# Fitting a helical minibinder to a hemerythrin-like domain

A methionine sits at the centre of this site, with acidic side chains to one side and the end of the protein chain to the other. It belongs to the target, a bacterial hemerythrin-like domain-containing protein, and the binder is an 88-residue minibinder that meets it with two helices. All structures and binding effects here come from computation, and only experiments could confirm them.

Target sequence: MLIQQQDVQQVANAMMNMLHEDEMEVINNFYDAVKAKDVDKVDELFPEFLAEIETHFKTEEDMMEQSAYSDMQMHKSDHDLIRKKLEKFHKRWEVLKGPKELQGFLEKDFKKWYTQHITKWDAQTAPNIG

Starting binder: NEEKKRLLRKIKRVRRAFAAQLMKALRRFIRQVRRRHRHHPHLSRKEKSKSRKQLKSAKKSFRSMIKFFMRMAADRVKRYQRRLKKLQ

Here is the predicted structure of the unmutated complex.
């Protein structure tokens, strides 16, 4: 399991917390396939993993826009940072099918980014949207 | 089965989360209305016009937020309902 419940701060927006919980399930299932080096399963789950993260980002960006949230651009900038990294590793996976580098990215970069993003950006944003 | 029960609990949770966010948006809107009424007798003609514009904007924002959360909740319920169908 890449991300545990205690790794993720609950925020002051019930809809965001619901999205984070569903997203963690998808992330952990994808990670388990990568760790097992199950190439066919990773191929199956990669689109779901990317779609769930994009749903999370788009939903929050729409909420910030609806609320005219003052720090929306900085919050979105953090989304865009990981969007670029996800695109890079997805393209590399399609060419190389290399579970080890993908596992390294998830364990060393993505987990850290995810937990810090929620703690810093989502927690700050949650009381000001909706 | 246990997965079916889990999905039904998720649907219930979505509805509760929507209700919580609806009540939060409503309380914020009511506070804005009450604050406007508290200050209204002391405003100039120009300030009263600005206050009316702010109220109209607040009503629009409130309606937009409710529509957004309603769509979000409906999409999530549909997602869980599709998963329930696959278990049949």
């Amino acid at each position: 399991m890449l991300i545990q419940q205690q790794d993720v701060q609950q925020v002051a927006n019930a809809m965001m917390n619901m999205l984070h919980e569903d997203e963690m399930e998808v992330i952990n299932n994808f990670y388990d396939a990568v760790k097992a080096k199950d190439v066919d399963k990773v191929d199956e789950l990669f689109p779901e993993f990317l779609a769930e993260i994009e749903t999370h980002f788009k939903t929050e960006e729409d909420m910030m826009e609806q609320s005219a949230y003052s720090d929306m651009q900085m919050h979105k900038s953090d989304h865009d940072l990981i969007r670029k990294k996800l695109e890079k590793f997805h393209k590399r996976w399609e060419v190389l099918k290399g579970p080890k580098e993908l596992q390294g990215f998830l364990e060393k970069d993505f987990k850290k980014w995810y937990t810090q993003h929620i703690t810093k950006w989502d927690a700050q944003t949650a009381p000001n949207i909706g | 089965n246990e997965e079916k029960k889990r999905l039904l609990r998720k649907i219930k949770r979505v509805r509760r989360a929507f209700a919580a966010q609806l009540m939060k948006a409503l309380r914020r809107f009511i506070r804005q209305v009450r604050r406007r009424h508290r200050h209204h007798p002391h405003l100039s003609r120009k300030e009263k016009s600005k206050s009316r514009k702010q109220l109209k904007s607040a009503k629009k924002s409130f309606r937009s937020m409710i529509k957004f959360f309603m769509r979000m909740a409906a999409d999530r319920v549909k997602r869980y309902q599709r998963r329930l169908k696959k278990l049949q």

The binder's first helix runs from the target's E21 and E25, past its central M15, to the loops holding its A12 and terminal G130. The second helix lies alongside and also reaches target E52, T59 and M63.

Each step makes substitutions in the incumbent, the best design so far, and is judged against it. Target residues are marked as such; all others belong to the binder.

## The central methionine and the acidic patch

Problem 1. What do Q21T and A73N do to the starting design?

Solution. Predicted binding is weaker. Q21, on the first helix, lies against target N13 and M15 and hydrogen-bonds to the backbone of target A14, while A73 only grazes target M15. The variant cannot be placed reliably, so its contacts are unknown, but threonine may be too short to replace glutamine.

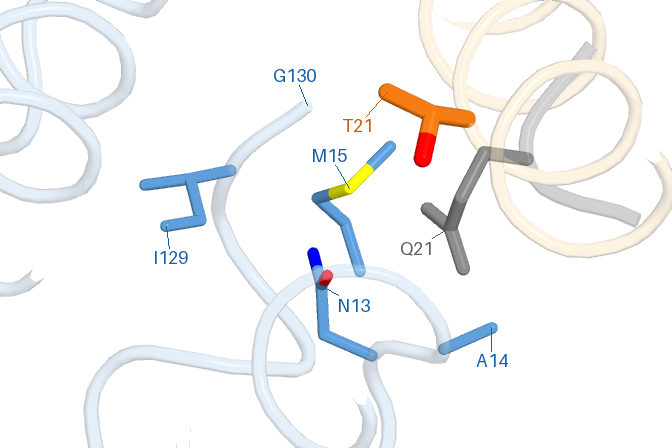
Q21T near target N13, A14 and M15, with the old side chain gray, the new one orange and target residues blue. In every panel, a dashed line is a polar contact in that particular model; the text counts only contacts that most of the models share.

Problem 2. How do R76H and R83H fare on the second helix?

Solution. They make predicted binding much weaker. R76 forms salt bridges with target D22 and E52, whereas R83 hardly reaches the target. No dependable pose emerges. Histidine, shorter and mostly neutral, is probably a poor partner for those acids.

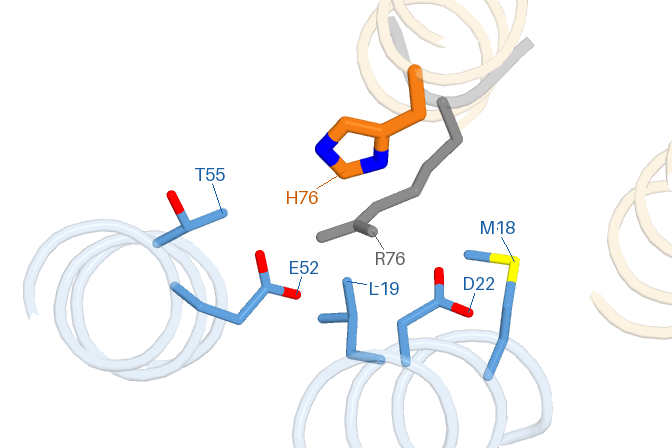
R76H overlaid on the earlier pose, near target D22 and E52.

Problem 3. What follows from R6M, R79T and Y80G?

Solution. Predicted binding is far weaker. In the incumbent, R6 pairs with target E25, R79 pairs with target E52, and Y80 both rests against and hydrogen-bonds to target D22. The variant's position is uncertain. It gives up positive charge and an aromatic ring together, and either could matter.

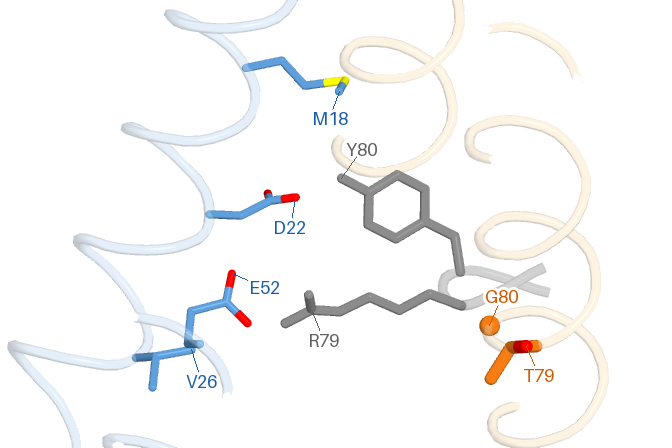
R79T and Y80G overlaid on the earlier pose, near target D22 and E52.

Problem 4. What happens with M72L, R79N and Y80N?

Solution. Much weaker binding is predicted, with no trustworthy pose. M72 nestles against target M15, L19 and T59. Leucine preserves its hydrophobic character, but the asparagines supply neither R79's charge nor Y80's ring, so leucine cannot be judged separately.

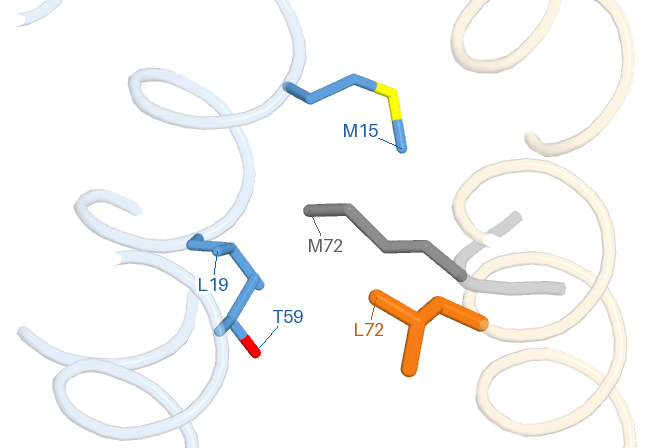
M72L overlaid on the earlier pose, near target M15, L19 and T59.

Problem 5. Where do K24M, M72A and Y80D leave the design?

Solution. Its predicted binding is much weaker, and its placement is unresolved. Methionine cannot supply K24's hydrogen bond to the backbone of target A12, and alanine removes most of M72's bulk. Aspartate at 80 may also be repelled by target D22.

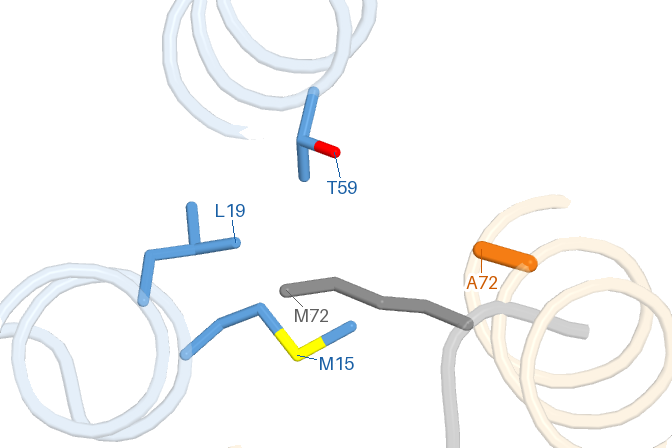
M72A beside target M15, L19 and T59.

Problem 6. What is the effect of Q21H, M72Q and Y80R?

Solution. The result is weaker predicted binding. Q21 and M72 both flank target M15, and Y80 meets target D22. Although arginine could complement that acid, glutamine at 72 brings polarity to a hydrophobic patch. Without a reliable pose, the cause stays open.

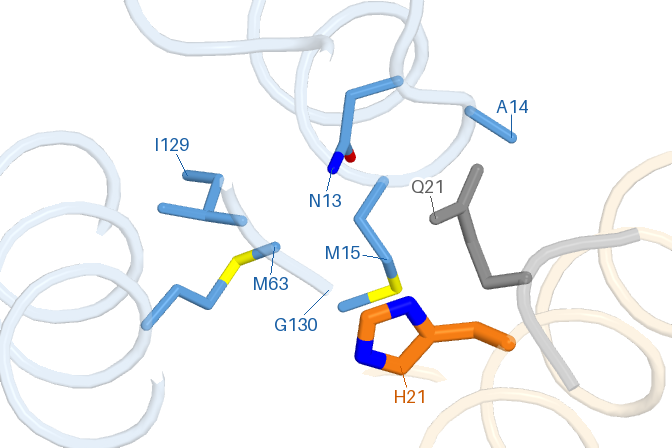
Q21H beside target N13, A14 and M15.

## The loops and the chain end

Problem 7. How does the design respond to A20E and M65L?

Solution. Predicted binding is stronger, and this variant becomes the incumbent. E20 only brushes target A14, as alanine did, and L65 takes over methionine's contact with target G130. Elsewhere, Y80 gains contact with target M18 while F69 loses target M63. These shifts do not clearly explain the gain.

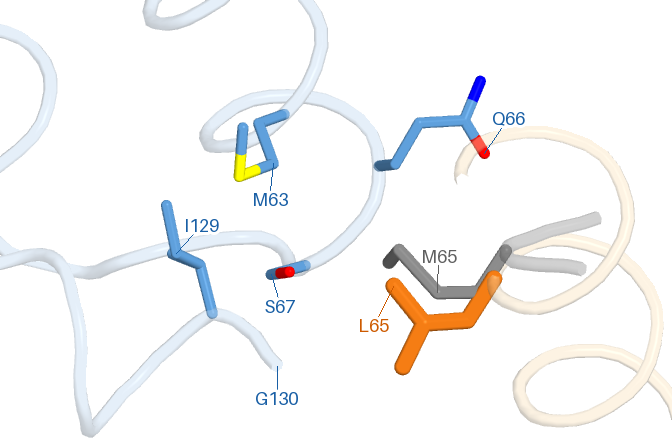
M65L near target M63, Q66 and G130.

Problem 8. What comes of A17V, K24R and F69Y?

Solution. Predicted binding is weaker. R24 keeps lysine's backbone hydrogen bond to target A12 and adds bonds to target A126, P127 and I129. Y69 adds target M15 to the ring's contact with target G130. V17 meets target A14 and M15 as alanine did, but Q21 loses its hold on target N13 and A14, and Y80 leaves target M18. The bulkier valine may disturb how the helix sits.

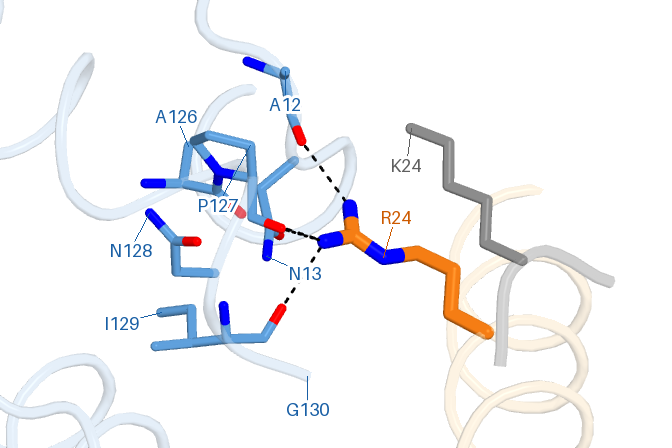
K24R among target A12, A126, P127 and I129.

Problem 9. How do F69E, R76K and R79L compare with the incumbent?

Solution. They give far weaker predicted binding, and no credible pose. Glutamate replaces the ring lying against target G130, and leucine cannot keep R79's salt bridge to target E52. Lysine retains the charge that R76 offers target D22, but overall the helix becomes less positive, which probably suits this acidic target poorly.

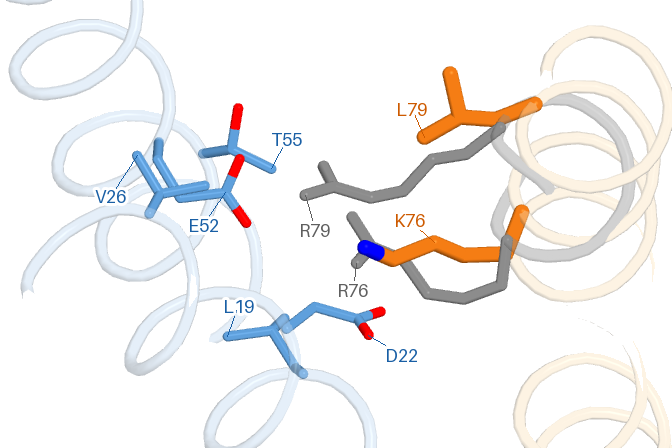
R76K and R79L overlaid on the earlier pose, near target D22 and E52.

Problem 10. What do Q21M, K24R and F69Y do together?

Solution. Stronger binding is predicted, and all three are carried forward. M21 trades glutamine's backbone hydrogen bond for close contact along target N13, A14 and M15. R24 bonds to the backbone of target A126, I129 and G130 as well as A12. Y69 extends from target G130 to M15 and M63, and hydrogen-bonds to target N13.

Step 8 shares K24R and F69Y, so the difference lies in having Q21M instead of A17V. Methionine may fit well, valine may fit badly, or both.

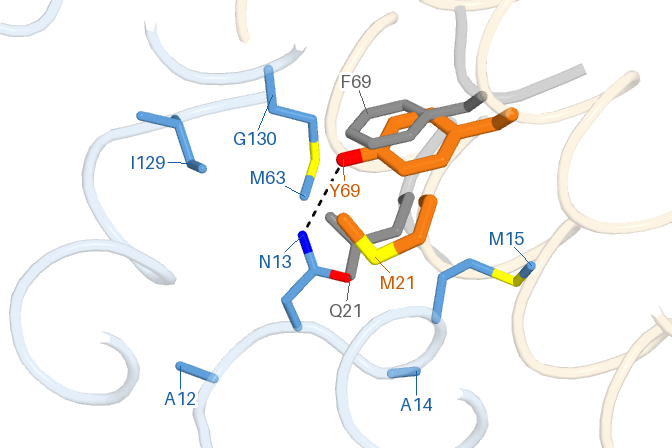
F69Y and Q21M around target N13, M15, M63 and G130.

## The helical face around target M18 and D22

Problem 11. What is the outcome of A25S, M72V and R76K?

Solution. Predicted binding becomes weaker. S25 newly skims target G130, and K76 preserves the salt bridges to target D22 and E52 while adding contact with target M18. V72 keeps target T59 but loses target M15, which A17 also leaves. Poorer coverage of that methionine is a plausible cause.

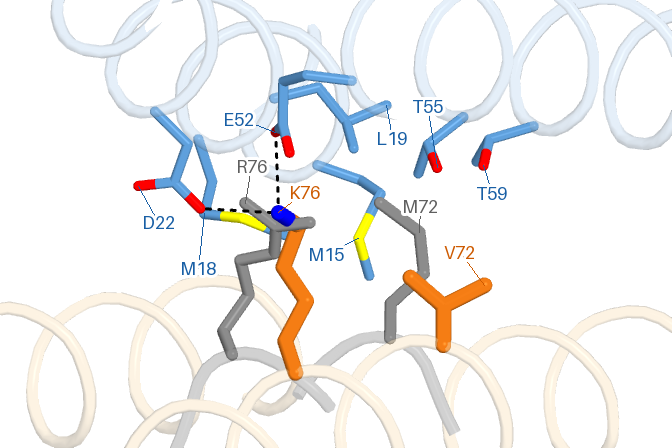
R76K and M72V near target M15, D22, E52 and T59.

Problem 12. What happens with V14A, A17K and R83E?

Solution. Predicted binding is much weaker. Shrinking V14 leaves only a faint contact with target M18. K17 keeps target A14 but shifts from target M15 to M18, and Y69 loses target N13 and M15. E83 gives up arginine's light contact with target E25. Looser packing and the charge reversal could both contribute.

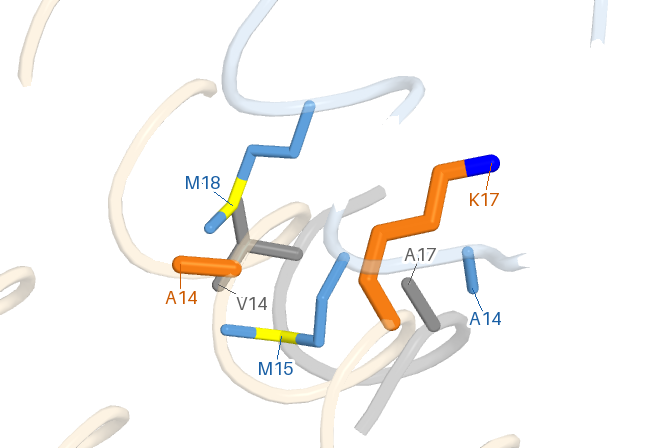
A17K and V14A beside target A14, M15 and M18.

Problem 13. How do Y69F and R79L fare?

Solution. The pair yields far weaker predicted binding. Without the hydroxyl, the ring at 69 loses its bond to target N13, and it leaves target M15 and M63, keeping only target G130. L79 makes no lasting contact where arginine paired with target E52. Both ends of the second helix's footprint change, so the blame cannot be divided.

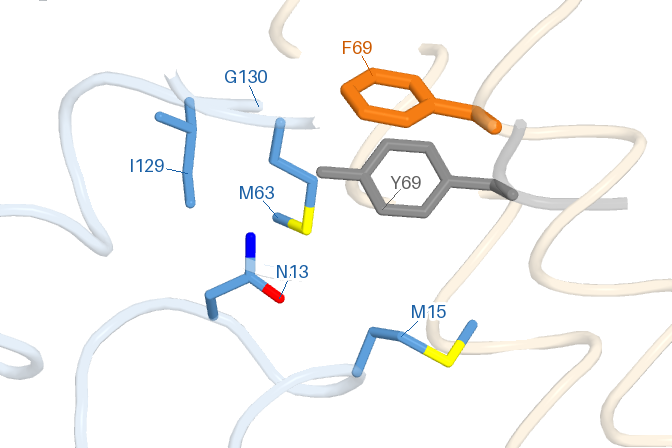
Y69F near target N13, M15, M63 and G130.

Problem 14. What do Q32K, S61G and Y80F do?

Solution. Predicted binding is about the same, and the incumbent stays. Position 32 remains clear of the target, and G61 drops serine's faint contact with target Q66. F80 only grazes target D22, losing tyrosine's hydrogen bond and its contact with target M18. The Y69 bond to target N13 and the R79 bridge to target E52 also disappear, while R13 replaces K10 in pairing with target D22. Individual polar links seem dispensable here, perhaps because the rings and positive charges remain.

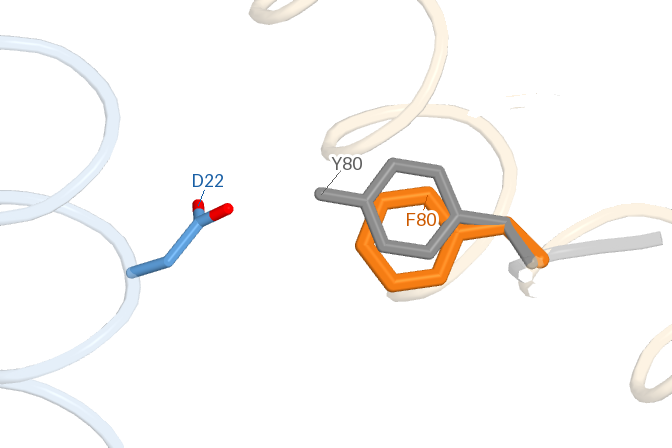
Y80F beside target D22, with the old binder overlaid on the new pose.

Problem 15. What follows from K10I, Y69F and R79V?

Solution. Much weaker binding is predicted. K10 forms salt bridges with target E21, D22 and E25, whereas isoleucine merely leans on target D22. V79 loses target E52, and F69 keeps target M15 and G130 but loses N13 and M63. New bridges from R9 and R13 apparently cannot make up for these losses.

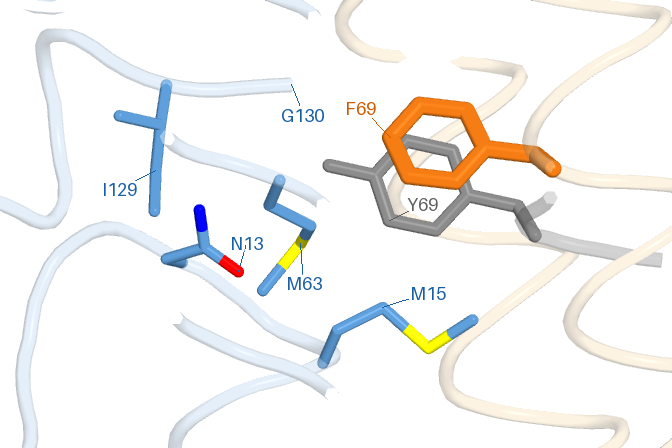
Y69F shown with target N13, M15, M63 and G130.

## The edge around target Q66

Problem 16. What is the effect of A17G, F68R and R79K?

Solution. Predicted binding is far weaker. G17 retains little of alanine's contact with target A14 and M15, and M21 slips off target M15. R68 gains a salt bridge to target D62 and a hydrogen bond to target Q66, but loses the ring's contact with target T59. K79 still pairs with target E52. The new polar links may be a poor exchange for packing, and glycine may also loosen the helix.

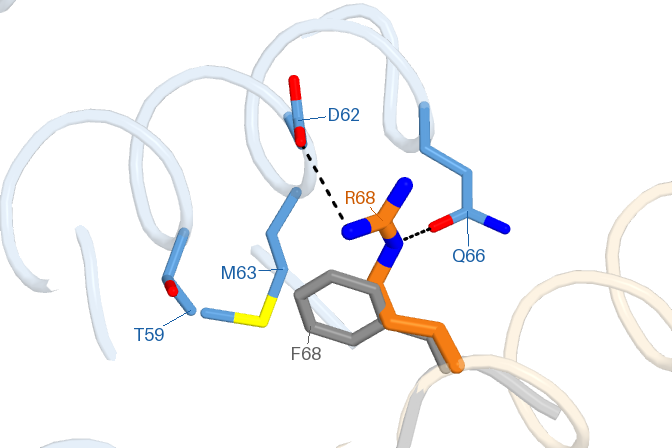
F68R among target T59, D62, M63 and Q66.

Problem 17. Where do S64L, Y69Q and Y80N leave the design?

Solution. It has much weaker predicted binding and cannot be positioned with confidence. The incumbent has a backbone hydrogen bond between S64 and target Q66, with Y69 over target M15 and M63 and Y80 over target M18 and D22. Replacing both rings with smaller amides probably sacrifices too much contact surface.

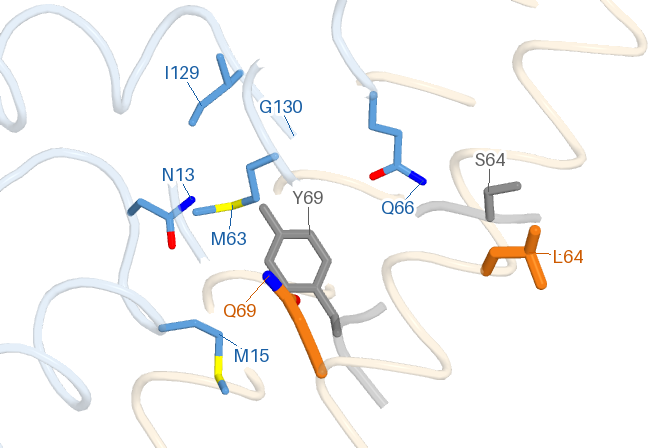
Y69Q and S64L overlaid on the earlier pose, near target M15, M63 and Q66.

Problem 18. How does the design respond to F18E, Q32K and S64F?

Solution. Predicted binding is stronger, and all three are kept. F64 lies against target Q66, replacing serine's backbone hydrogen bond. E18 touches target M15 as lightly as phenylalanine did, K32 stays away from the target, and Y80 loses target M18. The new ring is a plausible source of the gain, though it is never tested alone.

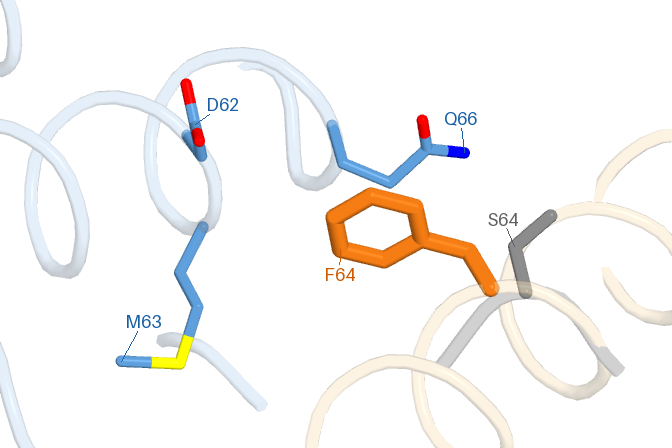
S64F beside target D62, M63 and Q66.

## The whole interface

The best design comes from step 18 and carries F18E, A20E, Q21M, K24R, Q32K, S64F, M65L and F69Y. Its predicted binding is far stronger than that of the start, and its interface is modelled with confidence.

Final binder: NEEKKRLLRKIKRVRRAEAEMLMRALRRFIRKVRRRHRHHPHLSRKEKSKSRKQLKSAKKSFRFLIKFYMRMAADRVKRYQRRLKKLQ

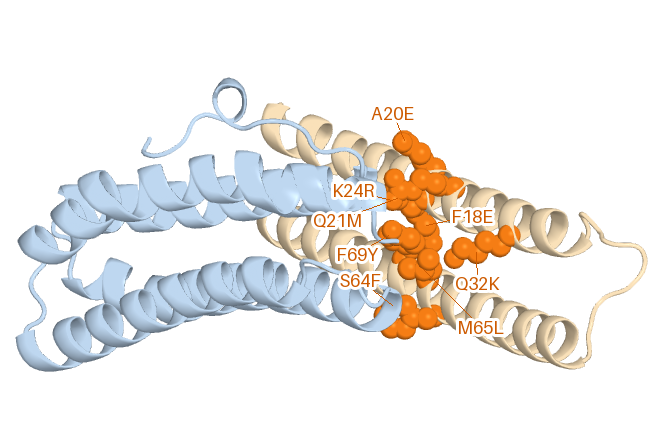
The final complex, with the target pale blue, the binder pale orange and side chains that differ from the start as orange spheres.

## What this target wants

Since substitutions always come in groups, these preferences are inferences. Around target M15, M18 and M63, the predictions favor close hydrophobic packing: valine at binder position 14, a small alanine at 17, methionines at 21 and 72, phenylalanine at 68 and tyrosine at 69.

Facing target E21, D22, E25 and E52, they favor long, positive side chains at binder positions 6, 10, 13, 76, 79 and 83, with an aromatic ring, tyrosine or phenylalanine, at 80. At the target's chain end, arginines at 24 and 28 supply hydrogen bonds to the backbone, with leucine at 65 against target G130 and phenylalanine at 64 against target Q66.

The predictions disfavor removing positive charge opposite the acidic patch, shortening the side chains around target M15, moving away from alanine at 17, and replacing the rings at 68, 69 or 80 with non-aromatic residues. Extra hydrogen bonds do not guarantee stronger predicted binding when packing is lost elsewhere.